# A minibinder against a DUF4926 protein, one substitution at a time

Our starting design was a helical minibinder of 79 residues, lying across the strands of a bacterial DUF4926 domain-containing protein. None of the binders here was made or tested in a laboratory, so the structures and binding effects are all predictions.

The starting design: SRLSREAVRRIFERSLESIEFKLAVGGISAGEKDRAVAEVRRLYESGELFNRDSPAMRQFREIVRKYRPTMAEVLAALQ

The target: MEKTKKIEEIEEFDKVLLKTGEIAYVVEIYGGGEAFEADIDKPNGKIETDMIWPKDIDKVFKKSKIN

The predicted pose of the binder on its target:
Amino acid sequence: MEKTKKIEEIEEFDKVLLKTGEIAYVVEIYGGGEAFEADIDKPNGKIETDMIWPKDIDKVFKKSKIN
Amino acid sequence: SRLSREAVRRIFERSLESIEFKLAVGGISAGEKDRAVAEVRRLYESGELFNRDSPAMRQFREIVRKYRPTMAEVLAALQ
Repeated sequence: MEKTKKIEEIEEFDKVLLKTGEIAYVVEIYGGGEAFEADIDKPNGKIETDMIWPKDIDKVFKKSKIN
Repeated sequence: SRLSREAVRRIFERSLESIEFKLAVGGISAGEKDRAVAEVRRLYESGELFNRDSPAMRQFREIVRKYRPTMAEVLAALQ
């Protein structure tokens, strides 16, 4: 049985924390959230685009409206 | 753990766009473009990209990383 955490709906350009500890920015969403492409901030200072899955995401940094 | 048909089709189409973009901005030769397109099409037609853990998906992701344009390349192309 596959156990999957509920992830807040991820939108294009959302900032996410990957389980690797890396920060990434979503640039494409596939299948309504089945897979993503993201620009990943690598430790060497480079940005590397790769596919990521919902299970790779630890946290989504959603924008919020503050009065 | 399987991707939908629509997701796999979109991923494939996006990879073709990335490879063509690299050609258009001079990042790869026409010969490299043809080989990359043939490789992603082969992986797509293999029927194995629906499984996100397949060796085919791993090979496909390597191609995505290699041919996804950087932000700098995209911005340069807009000038």

Picture two helices doing most of the work. From helix 1, binder residues A7, R10, I11 and R14 gathered around the target's Y30. From helix 3, M57 met the target's W53, R61 and V64 lay against its M51, and R61 and R65 formed salt bridges with its D50. The binder's loops reached target residues E34, W53, E37 and T49.

Each design was compared with the current lead, meaning the best design up to that point.

## 1. A7L

We begin in helix 1, where the binder's A7 rested against the target's Y30. With leucine in its place, computed binding went down sharply.

The complex could no longer be modelled with confidence. Alanine's side chain is just a methyl group, so the likely explanation is that leucine needed more room than there was beside the ring.

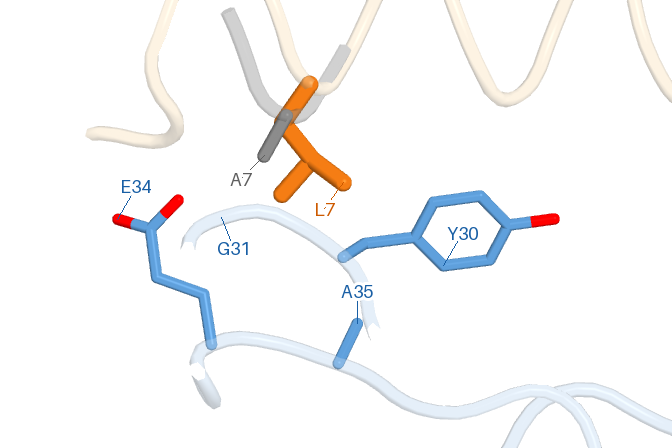
A7L beside target Y30, G31, E34 and A35, with the old side chain in gray, the new one in orange and the target's residues in blue. Dashes in these pictures mark polar contacts in a single prediction; the text follows the consensus of the predictions, so the two can differ.

## 2. R52Y

In a binder loop, R52 lay against the target's W53, and this design made it a tyrosine. It ranked far lower than the start.

No dependable binding arrangement emerged. Two aromatic rings can pack well together, but this loop may not have presented the rigid tyrosine at a suitable angle.

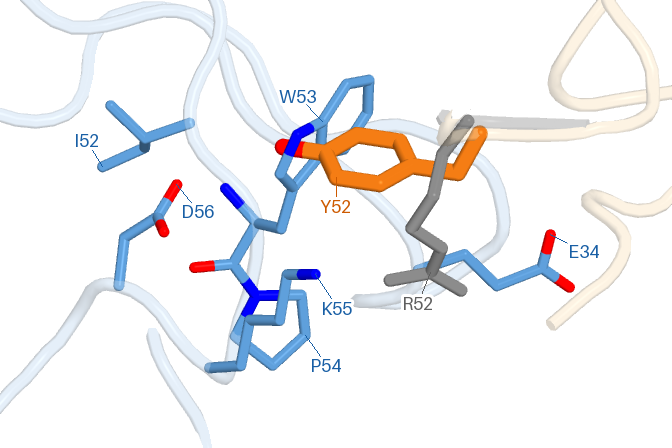
R52Y laid onto the earlier design's pose, near target E34, W53, P54 and K55.

## 3. R52L

Now take the same arginine, beside the target's W53, and substitute leucine. This was predicted to be very harmful.

Again the binder's placement was uncertain. A hydrophobic neighbor for the tryptophan was apparently not enough, which suggests that arginine's length or charged tip mattered.

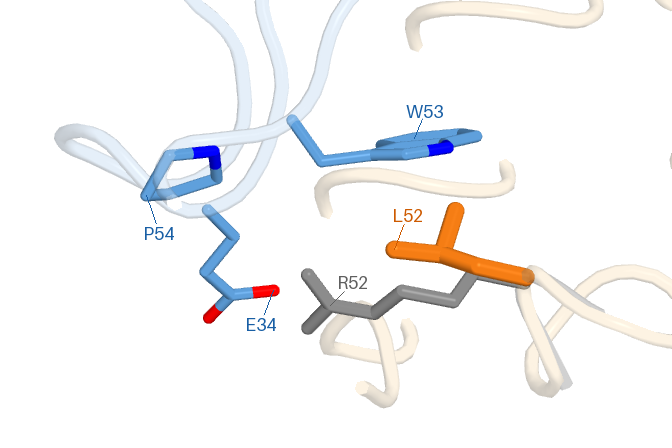
R52L laid onto the earlier design's pose, with target E34, W53 and P54.

## 4. R61W

On helix 3, the binder's R61 formed a salt bridge with target D50, touched target M51 and hydrogen-bonded to its backbone. A tryptophan there gave a design that was inferior by the score.

There was no reliable structure to inspect. Tryptophan has no charge to offer an aspartate, however, and it probably could not reproduce arginine's combination of roles.

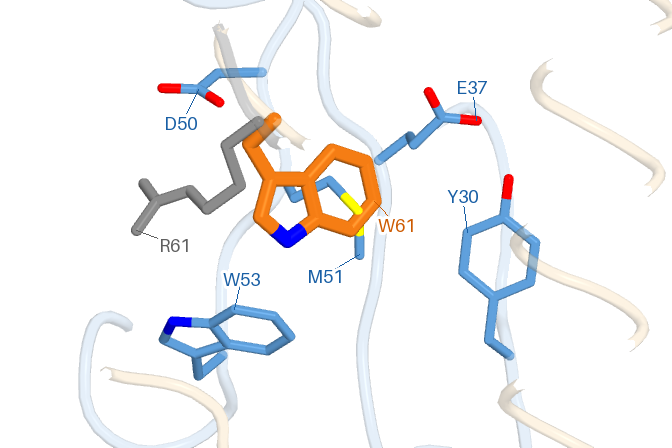
R61W laid onto the earlier design's pose, among target Y30, E37, D50, M51 and W53.

## 5. R68S

In the loop after helix 3, the binder's R68 made a salt bridge with target E37 and touched target T49. When it was shortened to serine, computed binding went up by a large margin, and this design became the current lead.

S68 kept the contact with T49, while the gains appeared elsewhere. Binder R14 took over the salt bridge to E37, R52 hydrogen-bonded to the backbone of target E34, and T70 settled against target D39. Removing a bulky side chain may have let the whole binder seat itself better.

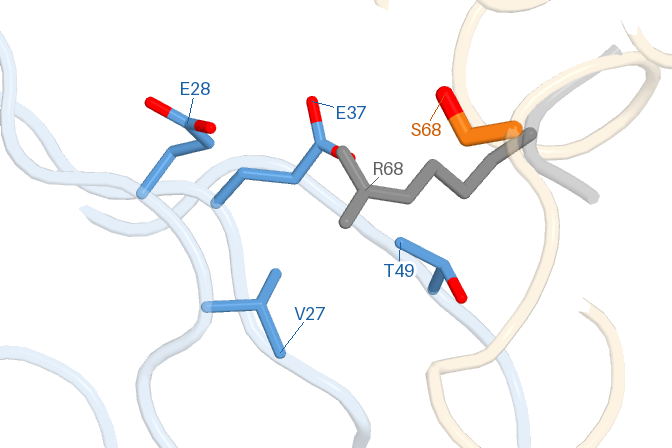
R68S with target V27, E28, E37 and T49.

## 6. T70S

With R68S carried forward, the binder's T70 lay against target D39 and I47. Trimming it to serine produced what was expected to be a much weaker binder.

S70 only grazed I47. Threonine's extra methyl group plausibly helped hold the loop against the target, at least in this version of the binder.

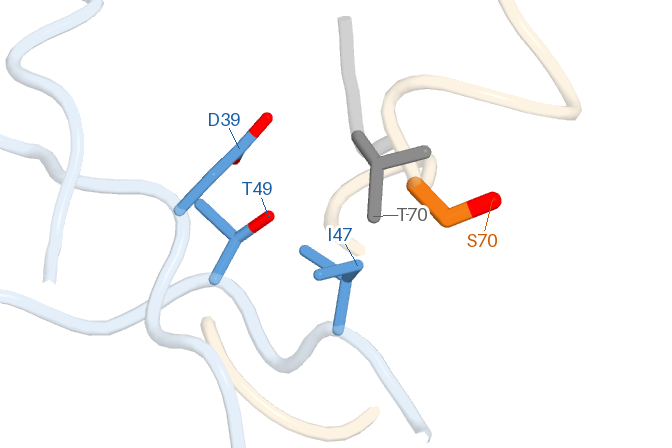
T70S next to target D39, I47 and T49.

## 7. S68N

Back at binder position 68, the serine touching target T49 became asparagine. The design fell far below the current lead in the ranking.

Its pose was too uncertain to interpret. Since both asparagine and arginine fared much worse than serine, space at this position was probably limited.

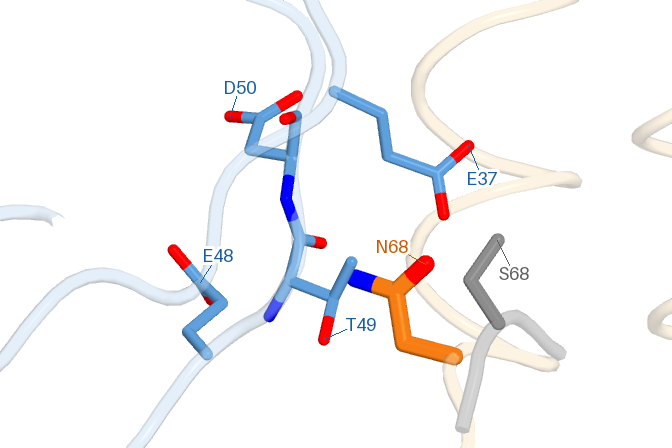
S68N laid onto the earlier design's pose, near target E37, E48, T49 and D50.

## 8. I11M

We return to helix 1, where the binder's I11 touched both Y30 and M51 of the target. Methionine here was predicted to be helpful, and R68S/I11M became the current lead.

M11 kept the same partners. Elsewhere, binder V64 came against target E37 and S68 hydrogen-bonded to that glutamate, while binder F60 lost contact with target M51. An unbranched, flexible side chain may have fitted the same patch while allowing the rest of the binder to adjust.

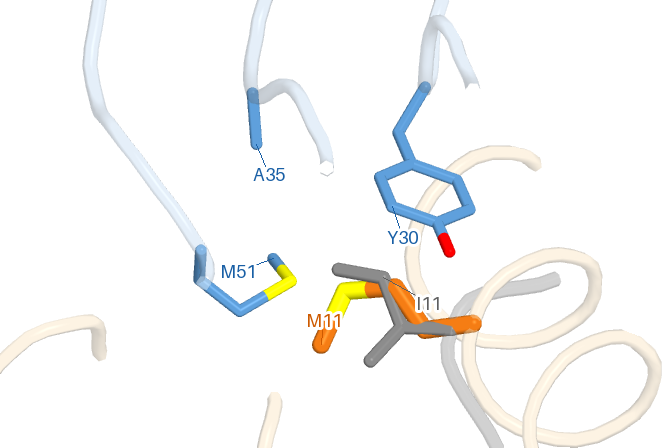
I11M with target Y30, A35 and M51.

## 9. T70S

Here T70S was made in the binder carrying M11, where the threonine still touched target D39 and I47. Computed binding was essentially unchanged, and the current lead kept its threonine.

S70 made only glancing contact with target D39, I47 and T49. Notice that the same substitution was very costly in design 6. Perhaps the new hydrogen bond from binder S68 steadied the loop, but the contacts do not settle the matter.

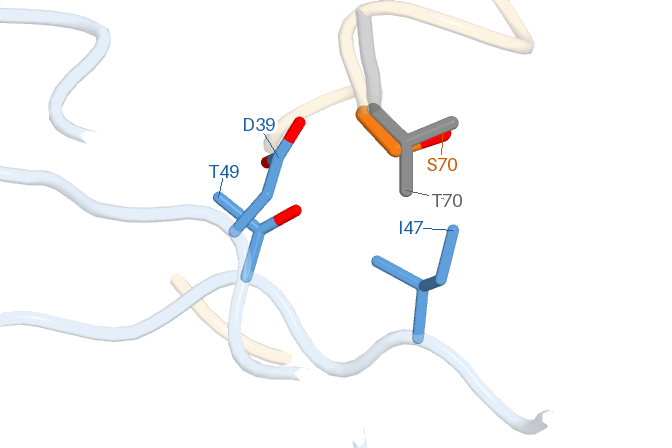
T70S alongside target D39, I47 and T49.

## 10. T70Y

What about a larger side chain in the same place? Tyrosine replaced the binder's T70, the neighbor of target D39 and I47, and the design ranked lower.

Y70 retained only I47. Binder R61 lost its hydrogen bond to the backbone of target M51, and R65 shifted its packing from target D50 to E48. The ring seems to have nudged helix 3 out of its earlier position.

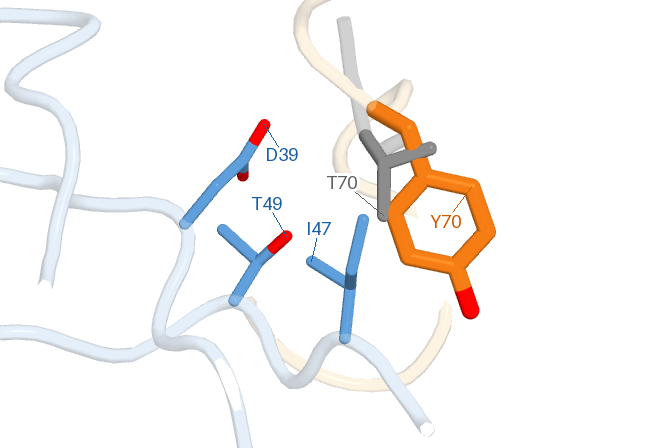
T70Y with target D39, I47 and T49.

## 11. R52M

In the current lead, binder R52 both leaned on target W53 and hydrogen-bonded to the backbone of target E34. Substituting methionine sent computed binding down.

M52 still touched the tryptophan, but its side chain could not donate the hydrogen bond. The salt bridge between binder R10 and target E28 also disappeared. Taken with tyrosine and leucine, this suggests that the site suited a long chain ending in a polar group.

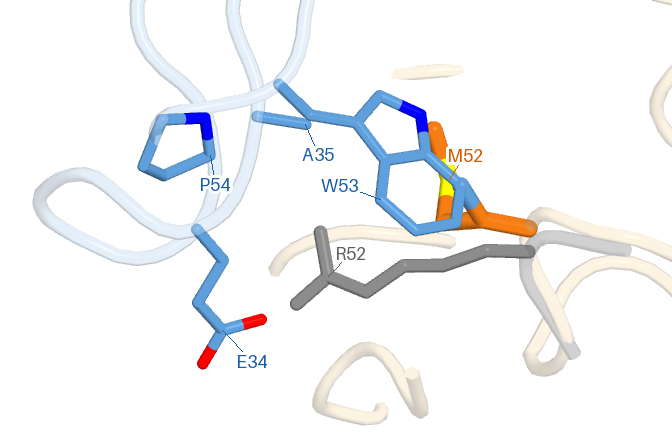
R52M near target E34, A35, W53 and P54.

## 12. L3V

Near the binder's N-terminus, L3 rested on target E34. The valine variant was expected to be a weaker binder.

V3 touched target W53 instead, and binder M11 now reached that ring too. Meanwhile, binder R52 lost its hydrogen bond to E34 and came up against target K55. That lost bond and the meeting of positive charges probably outweighed the added packing.

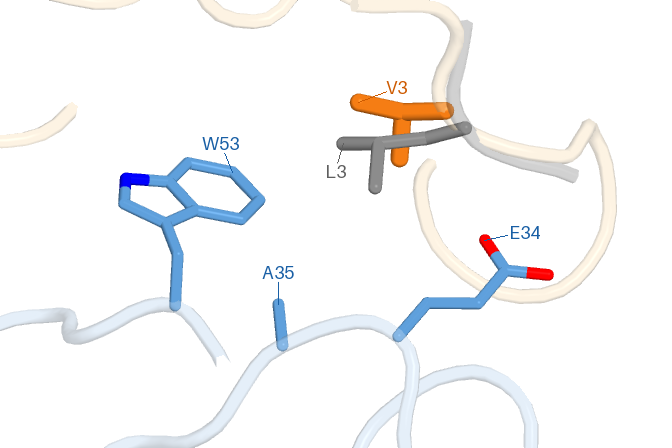
L3V with target E34, A35 and W53.

## 13. L3Y

The same leucine, against target E34, was then exchanged for tyrosine. By the score, this design was far inferior to the current lead.

The binder could not be placed reliably on the target. A large ring may have been hard to accommodate at this edge of the interface.

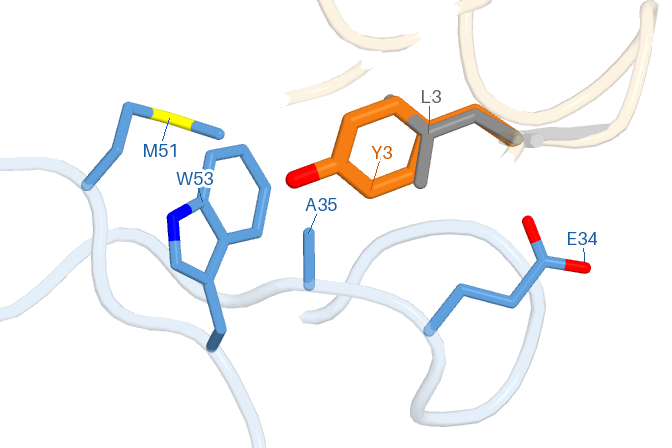
L3Y laid onto the earlier design's pose, with target E34, A35, M51 and W53.

## 14. L3K

Lysine at binder position 3 put a positive charge where leucine had touched the target's acidic E34. Computed binding dropped steeply.

The prediction gave no trustworthy pose, so there was no evidence of a salt bridge. With valine, tyrosine and lysine all falling short, leucine's particular size and shape seem to have mattered.

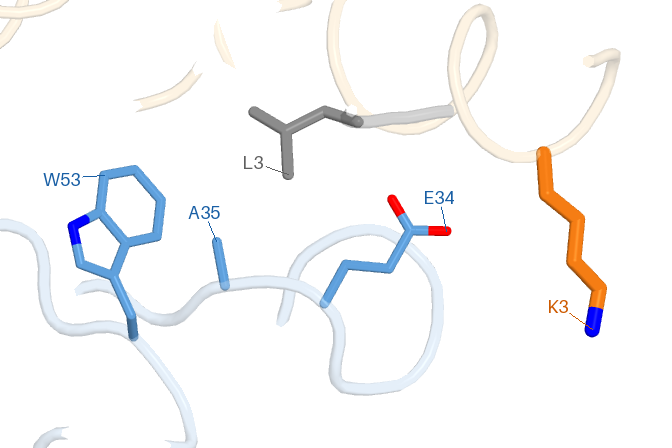
L3K laid onto the earlier design's pose, near target E34, A35 and W53.

## 15. A7Q

In helix 1, the binder's A7, tucked against target Y30, became glutamine. The substitution was predicted to be severely harmful.

No convincing complex was obtained. Polar glutamine fared as hydrophobic leucine had, which points to size as the likely problem.

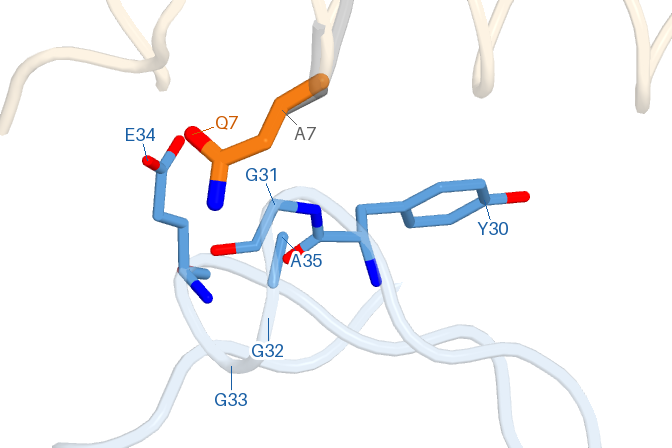
A7Q laid onto the earlier design's pose, beside target Y30 through A35.

## 16. M57F

On helix 3, the binder's M57 touched target W53. Phenylalanine there was predicted to be harmless, ranking about level with the current lead, and was not carried forward.

F57 reached both M51 and W53 of the target. However, binder L3 lost its packing against target E34, R52 lost its hydrogen bond to that residue, and R61 no longer packed against M51. The gain and the losses may have cancelled out.

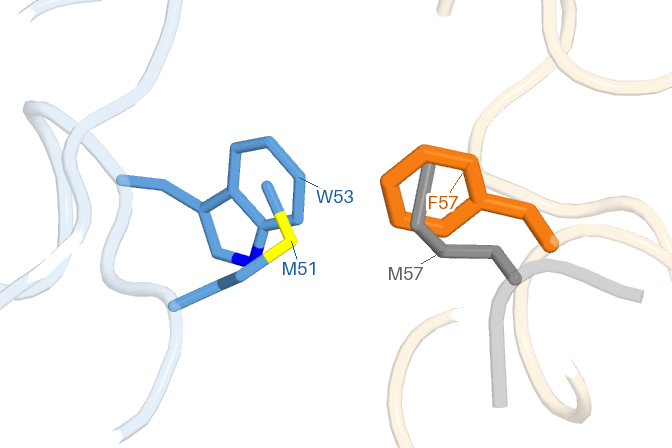
M57F with target M51 and W53.

## What this target wants from a binder

The best design overall was R68S/I11M, from design 8. It ranked far higher than the start, and its interface was predicted with confidence.

Its sequence: SRLSREAVRRMFERSLESIEFKLAVGGISAGEKDRAVAEVRRLYESGELFNRDSPAMRQFREIVRKYSPTMAEVLAALQ

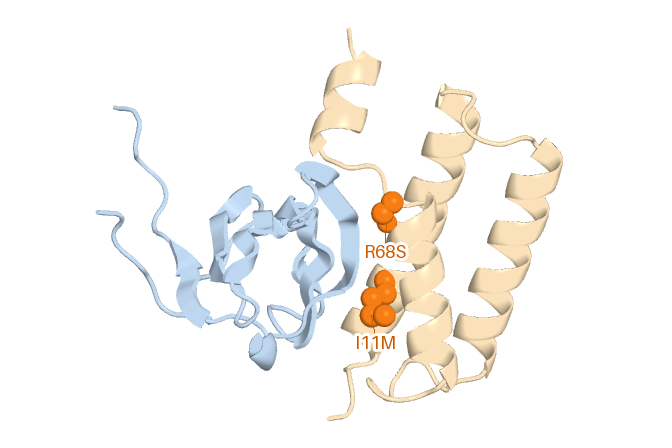
The whole final complex, with the target in pale blue, the binder in pale orange and the side chains from R68S/I11M as orange spheres.

So what should you take away? The predictions favored a binder that covered the target's Y30, M51 and W53 with well-fitted side chains. That meant a small alanine at binder position 7 and a flexible methionine at 11, with either methionine or phenylalanine at 57. At the edge, leucine at binder position 3 ranked above every alternative tried.

Around that patch, the target offered acidic side chains and backbone hydrogen-bonding groups. The predictions favored arginine at binder positions 52 and 61, where it could pack and hydrogen-bond at once. Binder R10, R14 and R65 paired with target E28, E37 and D50, respectively, and S4 hydrogen-bonded to target E34, though these positions were never varied.

In the loop after helix 3, the predictions favored a small serine at 68, even at the price of that residue's salt bridge. Threonine was the safest choice at 70, since serine was tolerated only alongside M11.

They argued against added bulk at binder positions 7, 68 and 70, and against trading R52 or R61 for hydrophobic or aromatic residues. Above all, they suggest judging a substitution by the whole interface, because contacts were often gained or lost well away from the residue that changed.